Interviewer: The target is a DUF4325 domain-containing protein from Alphaproteobacteria: MTEISIARDFSRTPGGRFRRHGPFSGEDFRERHLEGALVAALKSGEPIVIQFDGVAGLPSSFLEEAFGGLVRRHPNESVVRLLQFSATERALLPYVALAKQYVQEAAVSA

The starting nanobody, numbered sequentially like the target, is: QVQLQESGGGLVQAGGSLRLSCAASGHTSSLNSMGWFRQAPGKEREFVGAINLENGYTSYADSVKDRFTISRDNAKNTVYLEMNNLKPEDTAVYYCAAIDIVTYKWPNEELYDYWGQGTQVTVSS

In silico complex, binder last:
């Protein structure tokens, strides 16, 4: 099982959609963390757990580019099954729901 | 309120190196990230690179990856941009910027909260 903490492994203050717009973007997170984790998860069959605890916030464009973007780049059902989102802080649960929504929307459009 | 002061700019020949510094002063305890943007005459400001002040994690624009390095000195609230193998297209005013974790969630744009006055870097052929 691979766990990636956005706060510990990336940033407590993520940026928006694309690297060209600023630091710690959804594009940056996808390319530096999610793509490699997906390769490993596809081989092992074990999920990727994305830990949300500790972030100060998450732009919707970050979530869409990171997670929706991952599904768009890998349009098969394994990505949707392998991504799991975790938060223990109640204030972060809406971000988890939004990330799930973006993954589902990208899967339908793929 | 945070003040950012850049220094270290100047004229350098292509292939040369410069190191920029950005010193943060004021209420700096809640700064989460510091970084660099640049703007050439007649062009839009573009992201260069940034560092997470808590864990040292860095992010760079593709155009400067492998040539520029960002480092920090948290005891002095200073961030450095080491620029190597400089090219004429790196000529710009370089701005230091900072994100404050306390204000990050407010209804401002998701851009940086604080900006320095800029320092000129000129790379001659």
């Amino acid at each position: 099982m691979t766990e990636i903490s956005i706060a510990r492994d990336f940033s407590r203050t993520p940026g928006g959609r694309f690297r060209r717009h600023g630091p710690f973007s959804g594009e940056d997170f996808r390319e530096r963390h999610l793509e490699g984790a997906l390769v490993a998860a596809l081989k092992s069959g074990e999920p990727i757990v994305i830990q949300f605890d500790g972030v100060a916030g998450l732009p919707s464009s970050f979530l869409e580019e990171a997670f929706g973007g991952l599904v768009r780049r890998h349009p098969n059902e394994s990505v949707v099954r392998l991504l799991q989102f975790s938060a223990t802080e109640r204030a972060l649960l809406p971000y988890v729901a939004l990330a799930k929504q973006y993954v589902q929307e990208a899967a339908v459009s793929a | 309120q945070v003040q950012l002061q850049e220094s270290g700019g100047g004229l350098v020949q292509a292939g040369g190196s410069l190191r920029l510094s950005c010193a943060a002063s004021g209420h700096t305890s809640s700064l989460n990230s510091m970084g660099w943007f640049r703007q050439a005459p007649g062009k839009e400001r573009e992201f260069v690179g940034a560092i997470n002040l808590e864990n040292g994690y860095t992010s760079y624009a593709d155009s400067v990856k492998d040539r520029f390095t960002i480092s920090r000195d948290n005891a002095k609230n200073t961030v450095y941009l080491e620029m190597n193998n400089l090219k004429p297209e790196d000529t710009a005013v370089y701005y230091c910027a900072a994100i404050d974790i306390v204000t990050y969630k407010w209804p401002n744009e998701e851009l940086y909260d604080y900006w320095g006055q800029g320092t000129q870097v000129t790379v001659s052929s």

All structures and binding outcomes here are computed, not measured.

The first round changes binder tyrosine 57 to aspartate, isoleucine 99 to threonine, tyrosine 104 to leucine and lysine 105 to isoleucine. What happens?

Designer: Tyr57, in CDR2, lies against target Phe10 and Phe24 and hydrogen-bonds to Arg32 and His33. In CDR3, Ile99 touches target Thr13, Tyr104 covers Thr13, Pro14, Ala56 and Gly57, and Lys105 has no regular partner. Predicted binding is far weaker, with no reliable pose. Losing both aromatic rings probably removes much buried surface.

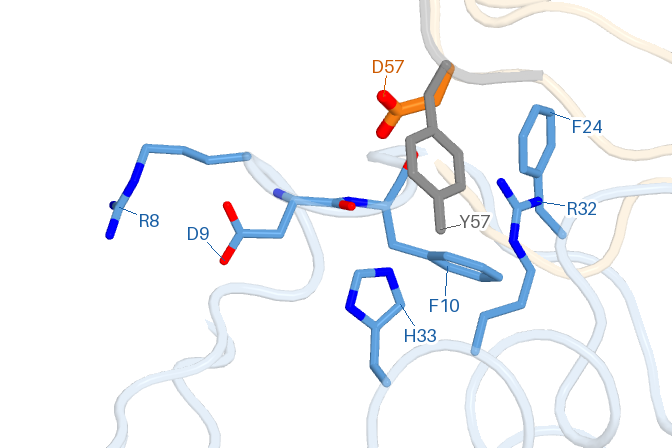
Tyrosine 57 to aspartate, overlaid on the earlier pose near target Phe10, Phe24, Arg32 and His33, with the old side chain gray, the new orange and the target blue. In every panel, a dashed line is a polar contact in that particular model; the text counts only contacts that most of the models share.

Interviewer: What about alanine 50 to aspartate with tyrosine 57 to glutamine?

Designer: Ala50 rests against target Pro23 and Phe24, the latter shared with Tyr57. Predicted affinity is much lower, and placement is uncertain. Both replacements plausibly bring too much polarity to a hydrophobic patch.

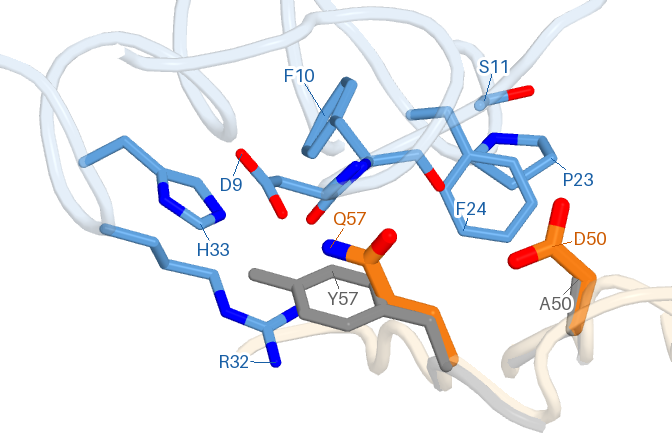
Alanine 50 to aspartate and tyrosine 57 to glutamine, overlaid on the earlier pose near target Pro23 and Phe24.

Interviewer: And glutamate 54 to aspartate with lysine 105 to alanine?

Designer: Glu54 forms a salt bridge with target Arg12, while Lys105 has no partner. Predicted binding is weaker. Without a dependable pose, the cause stays unclear.

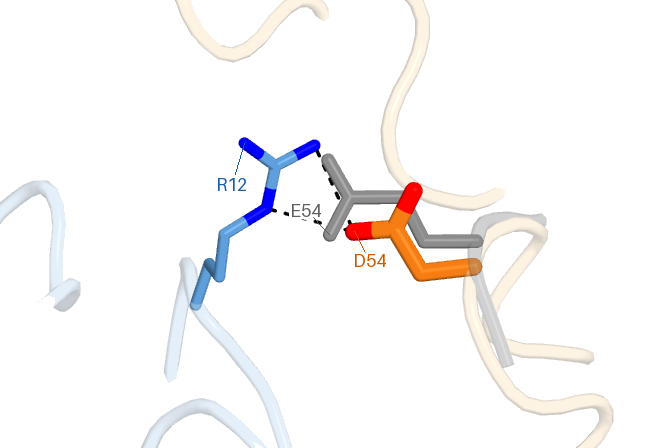
Glutamate 54 to aspartate beside target Arg12.

Interviewer: How do serine 33 to valine and tyrosine 104 to glutamine fare?

Designer: Ser33 grazes target Phe24, and Tyr104 hydrogen-bonds to the target's Pro14 backbone. Predicted affinity is far lower, with no trustworthy pose. Glutamine can donate a hydrogen bond but probably cannot replace the ring's surface.

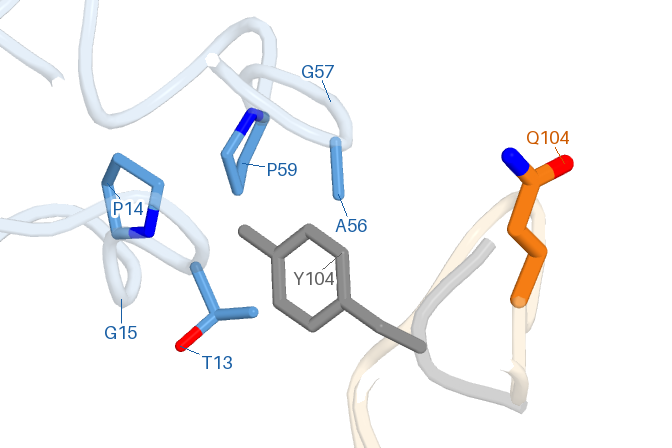
Tyrosine 104 to glutamine, overlaid on the earlier pose near target Thr13, Pro14 and Ala56.

Interviewer: Next comes serine 59 to lysine with tyrosine 112 to valine.

Designer: Both touch target Pro23, and Ser59 also meets Phe24 and hydrogen-bonds to Asp28. The pair gives much weaker predicted binding and no settled pose. Lysine may be too long for serine's niche, and valine too short to reach the proline.

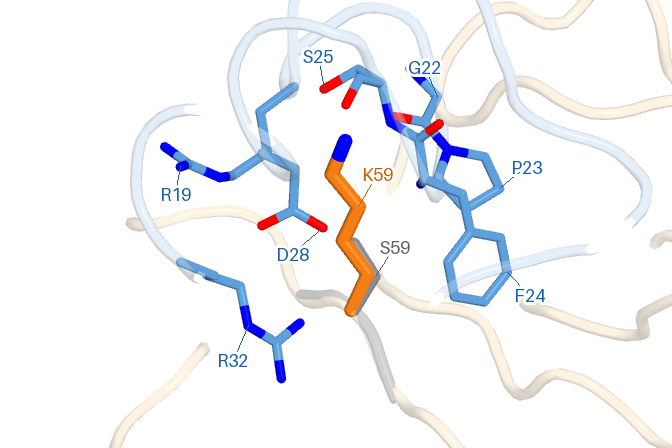
Serine 59 to lysine, overlaid on the earlier pose near target Pro23, Phe24 and Asp28.

Interviewer: Suppose we take serine 59 to valine, and asparagine 55 to tyrosine?

Designer: Asn55 hydrogen-bonds to the target's Arg8 backbone, and Ser59 to Asp28. Predicted affinity is far lower, and the pose is unresolved. Valine cannot bond to Asp28, so position 59 may need a small hydroxyl side chain.

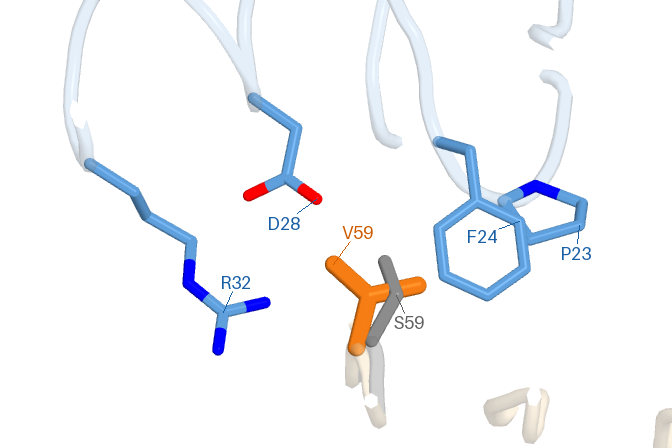
Serine 59 to valine, overlaid on the earlier pose near target Phe24 and Asp28.

Interviewer: What follows from glutamate 54 to aspartate with isoleucine 99 to leucine?

Designer: The originals contact target Arg12 and Thr13, respectively. Predicted binding is far stronger, and this becomes the incumbent. Asp54 only brushes Arg12, Leu99 still touches Thr13, and binder Trp106 now meets target Ser60. Since Asp54 also appears in a losing round, leucine may help by reseating CDR3, but the contacts explain little.

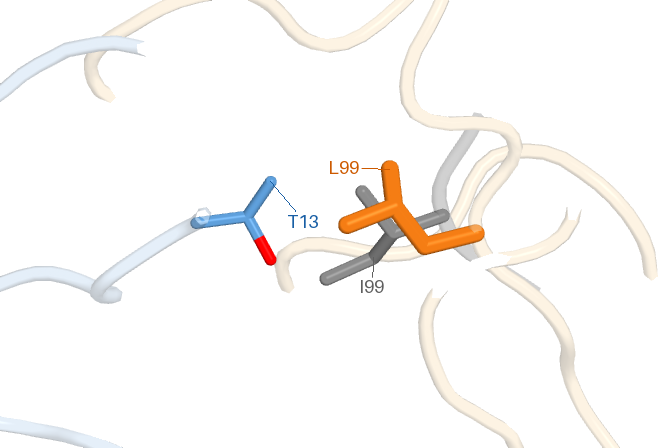
Isoleucine 99 to leucine beside target Thr13.

Interviewer: From there, what about asparagine 32 to serine, threonine 58 to tyrosine, leucine 99 to arginine and leucine 111 to lysine?

Designer: Asn32 hydrogen-bonds to target Thr13, which Leu99 touches. Thr58 bonds through its backbone to target Arg32, and Leu111 contacts Pro23. Predicted affinity is much lower. Ser32 and Tyr58 keep their bonds, and Arg99 adds bonds to the target backbone, but Lys111 leaves Pro23 and Trp106 leaves Ser60. Lost packing and added positive charge near an arginine-rich surface may outweigh the gains.

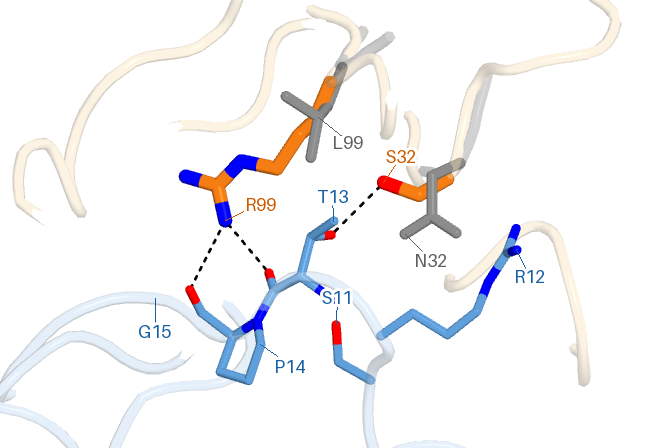
Leucine 99 to arginine and asparagine 32 to serine near target Arg12, Thr13 and Pro14.

Interviewer: And isoleucine 51 to valine, tyrosine 57 to arginine, tyrosine 104 to arginine and tryptophan 106 to glycine?

Designer: Ile51 skims target Phe24, the tyrosines occupy their original sites, and Trp106 lies against target Pro59 and Ser60. Predicted binding is far weaker. Arg57 gives up target Phe24, Arg32 and His33, Arg104 loses Ala56 and Gly57, and Gly106 scarcely reaches Pro59. The arginines make backbone hydrogen bonds but seem poor substitutes for the rings.

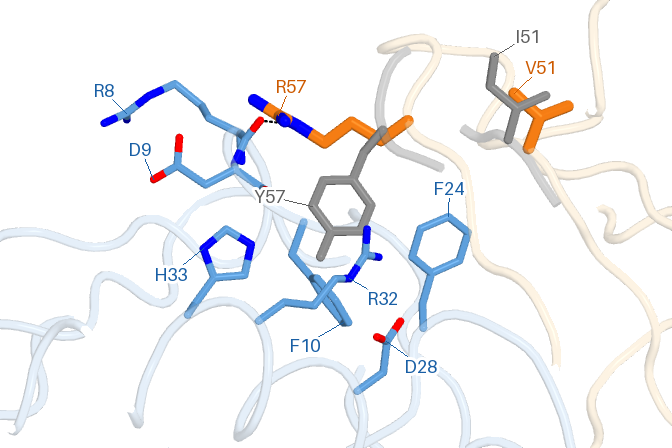
Tyrosine 57 to arginine and isoleucine 51 to valine near target Phe10, Phe24, Arg32 and His33.

Interviewer: How about asparagine 32 to serine, isoleucine 51 to leucine, asparagine 52 to glycine and isoleucine 101 to proline?

Designer: Asn32 bonds to target Thr13, Ile51 skims Phe24, Asn52 bonds to the Phe10 backbone, and Ile101 spans Arg12, Thr13 and Ala56. Predicted affinity ends up far lower. Gly52 loses its bond, Pro101 retains only Thr13, and binder Ala50 and Tyr57 slip off Phe24. Glycine and proline may distort both loops.

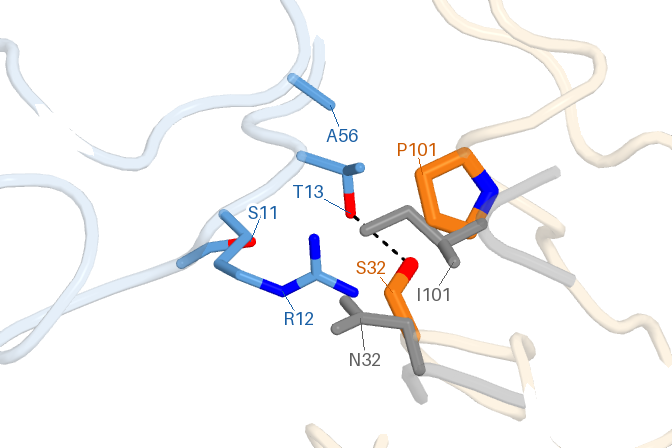
Isoleucine 101 to proline and asparagine 32 to serine near target Arg12, Thr13 and Ala56.

Interviewer: Consider asparagine 32 to aspartate, valine 102 to serine, leucine 111 to tyrosine and tyrosine 112 to phenylalanine.

Designer: Asn32 bonds to target Thr13, Val102 has no lasting contact, and Leu111 and Tyr112 touch target Pro23. Predicted binding is stronger, making this the incumbent. Asp32 adds a salt bridge to target Arg12. Tyr111 hydrogen-bonds to Thr13 and spreads across Gly15, Pro23 and Phe24, while Phe112 keeps Pro23. The complementary charge and larger ring probably both contribute.

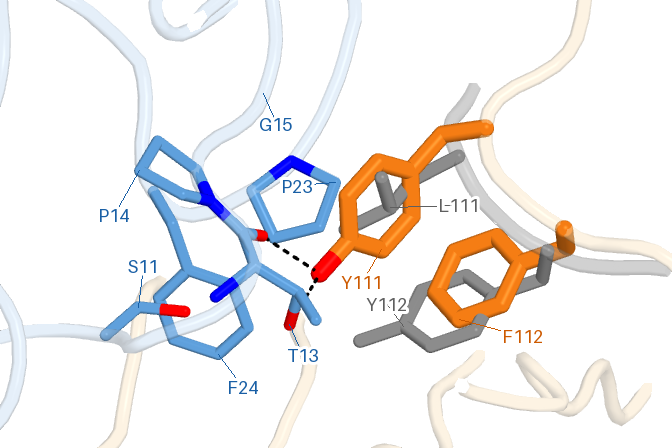
Leucine 111 to tyrosine and tyrosine 112 to phenylalanine near target Thr13, Pro23 and Phe24.

Interviewer: Then tyrosine 57 to proline, isoleucine 101 to valine, tyrosine 104 to glutamate and tyrosine 111 to lysine?

Designer: The tyrosines all pack and hydrogen-bond against the target, and Ile101 covers its Arg12, Thr13 and Ala56. Predicted affinity is far lower, with no credible pose. Stripping out these rings probably dismantles the interface core.

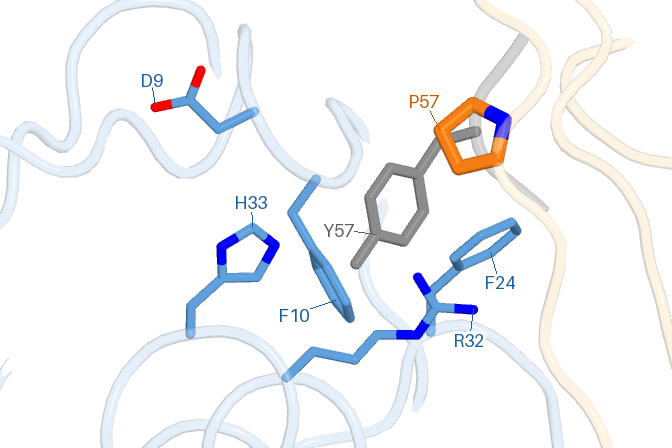
Tyrosine 57 to proline, overlaid on the earlier pose near target Phe10, Phe24 and His33.

Interviewer: What do tryptophan 106 to glycine and proline 107 to arginine do?

Designer: Trp106 touches target Pro59, and Pro107 has no consistent partner. Predicted affinity is higher, so both pass into the incumbent. The new residues make only glancing contact, but binder Asn108 now hydrogen-bonds to target Ser60 and Ser61. A more flexible loop may let it reach them.

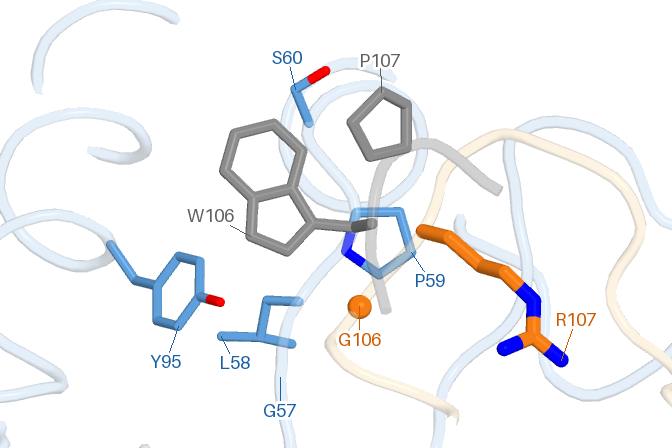
Tryptophan 106 to glycine and proline 107 to arginine near target Pro59 and Ser60.

Interviewer: And isoleucine 101 to valine with asparagine 108 to arginine?

Designer: Ile101 contacts target Arg12, Thr13 and Ala56, and Asn108 holds those serines. Predicted binding is weaker. Val101 no longer reaches Ala56, and Arg108 loses the serine bonds, suggesting that side-chain length matters at these positions.

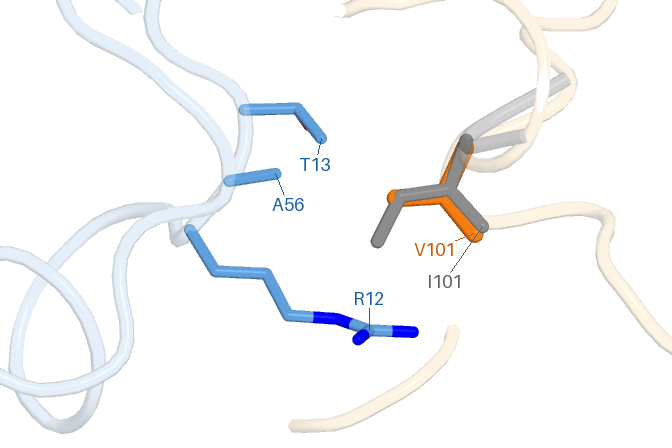
Isoleucine 101 to valine near target Arg12, Thr13 and Ala56.

Interviewer: What of alanine 50 to lysine, tyrosine 57 to glutamine, tyrosine 104 to tryptophan and lysine 105 to arginine?

Designer: Ala50 and Tyr57 flank target Phe24, Tyr104 bonds to the Pro14 backbone, and Lys105 remains unpaired. Predicted affinity is much lower, and no convincing pose emerges. Crowding at 50 or losing the ring at 57 could suffice, so tryptophan cannot be judged separately.

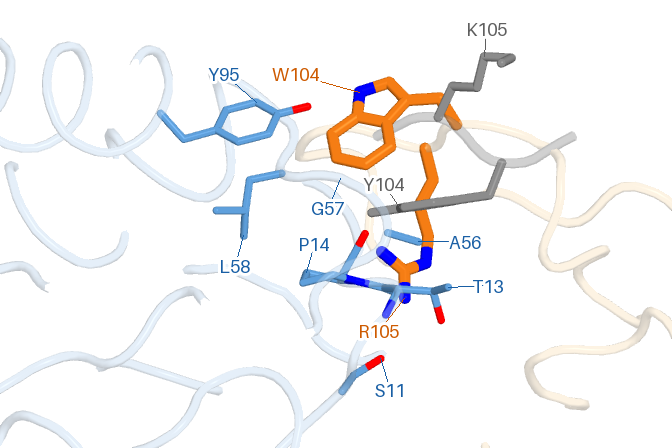
Tyrosine 104 to tryptophan and lysine 105 to arginine, overlaid on the earlier pose near target Thr13, Pro14 and Ala56.

Interviewer: And glycine 106 to phenylalanine with tyrosine 111 to leucine?

Designer: Gly106 grazes target Gly57 through Pro59, while Tyr111 bonds to Thr13 and covers Pro14, Gly15, Pro23 and Phe24. Predicted binding is weaker. Phe106 gains contact with target Gly15, Gly16 and Pro59, but Leu111 keeps only Gly15 and Pro23. The new ring apparently cannot make up for tyrosine's hydrogen bonds and reach.

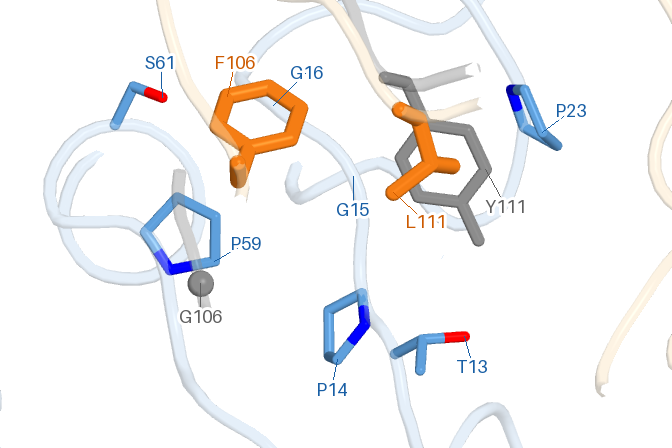
Tyrosine 111 to leucine and glycine 106 to phenylalanine near target Thr13, Gly15, Pro23 and Pro59.

Interviewer: Which design comes out best?

Designer: The incumbent carrying Asp32, Asp54, Leu99, Ser102, Gly106, Arg107, Tyr111 and Phe112. It has a confidently modelled interface and far stronger predicted binding than the start: QVQLQESGGGLVQAGGSLRLSCAASGHTSSLDSMGWFRQAPGKEREFVGAINLDNGYTSYADSVKDRFTISRDNAKNTVYLEMNNLKPEDTAVYYCAALDISTYKGRNEEYFDYWGQGTQVTVSS

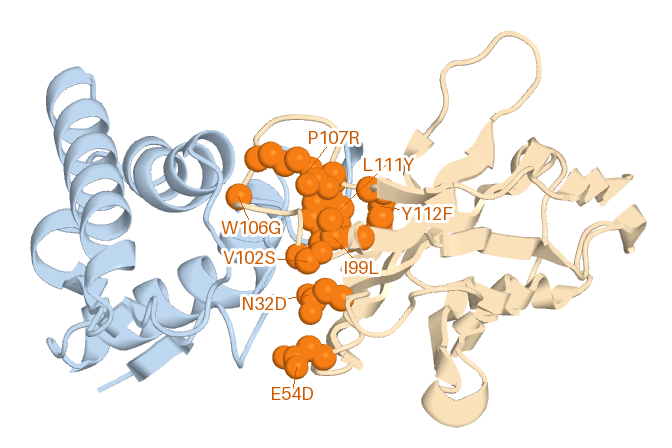
The final complex, target pale blue and binder pale orange, with side chains that differ from the start as orange spheres.

Interviewer: What does this target want from a binder?

Designer: The predictions favor tyrosines at binder positions 57, 104 and 111, pairing ring contact with hydrogen bonds around target Phe10, Thr13, Pro14 and Phe24. They favor aspartates at 32 and 54 facing target Arg12, leucine at 99 and isoleucine at 101 against Thr13, and small Ala50 and Ser59 beside Pro23 and Phe24. Asn52 and Asn55 bond to the target's Arg8 to Ser11 loop, and Asn108 to Ser60 and Ser61, perhaps helped by glycine at 106.

They disfavor removing those tyrosines, putting charge or bulk at 50 and 59, and shortening Ile101. Because replacements always come in groups, each individual preference remains an inference.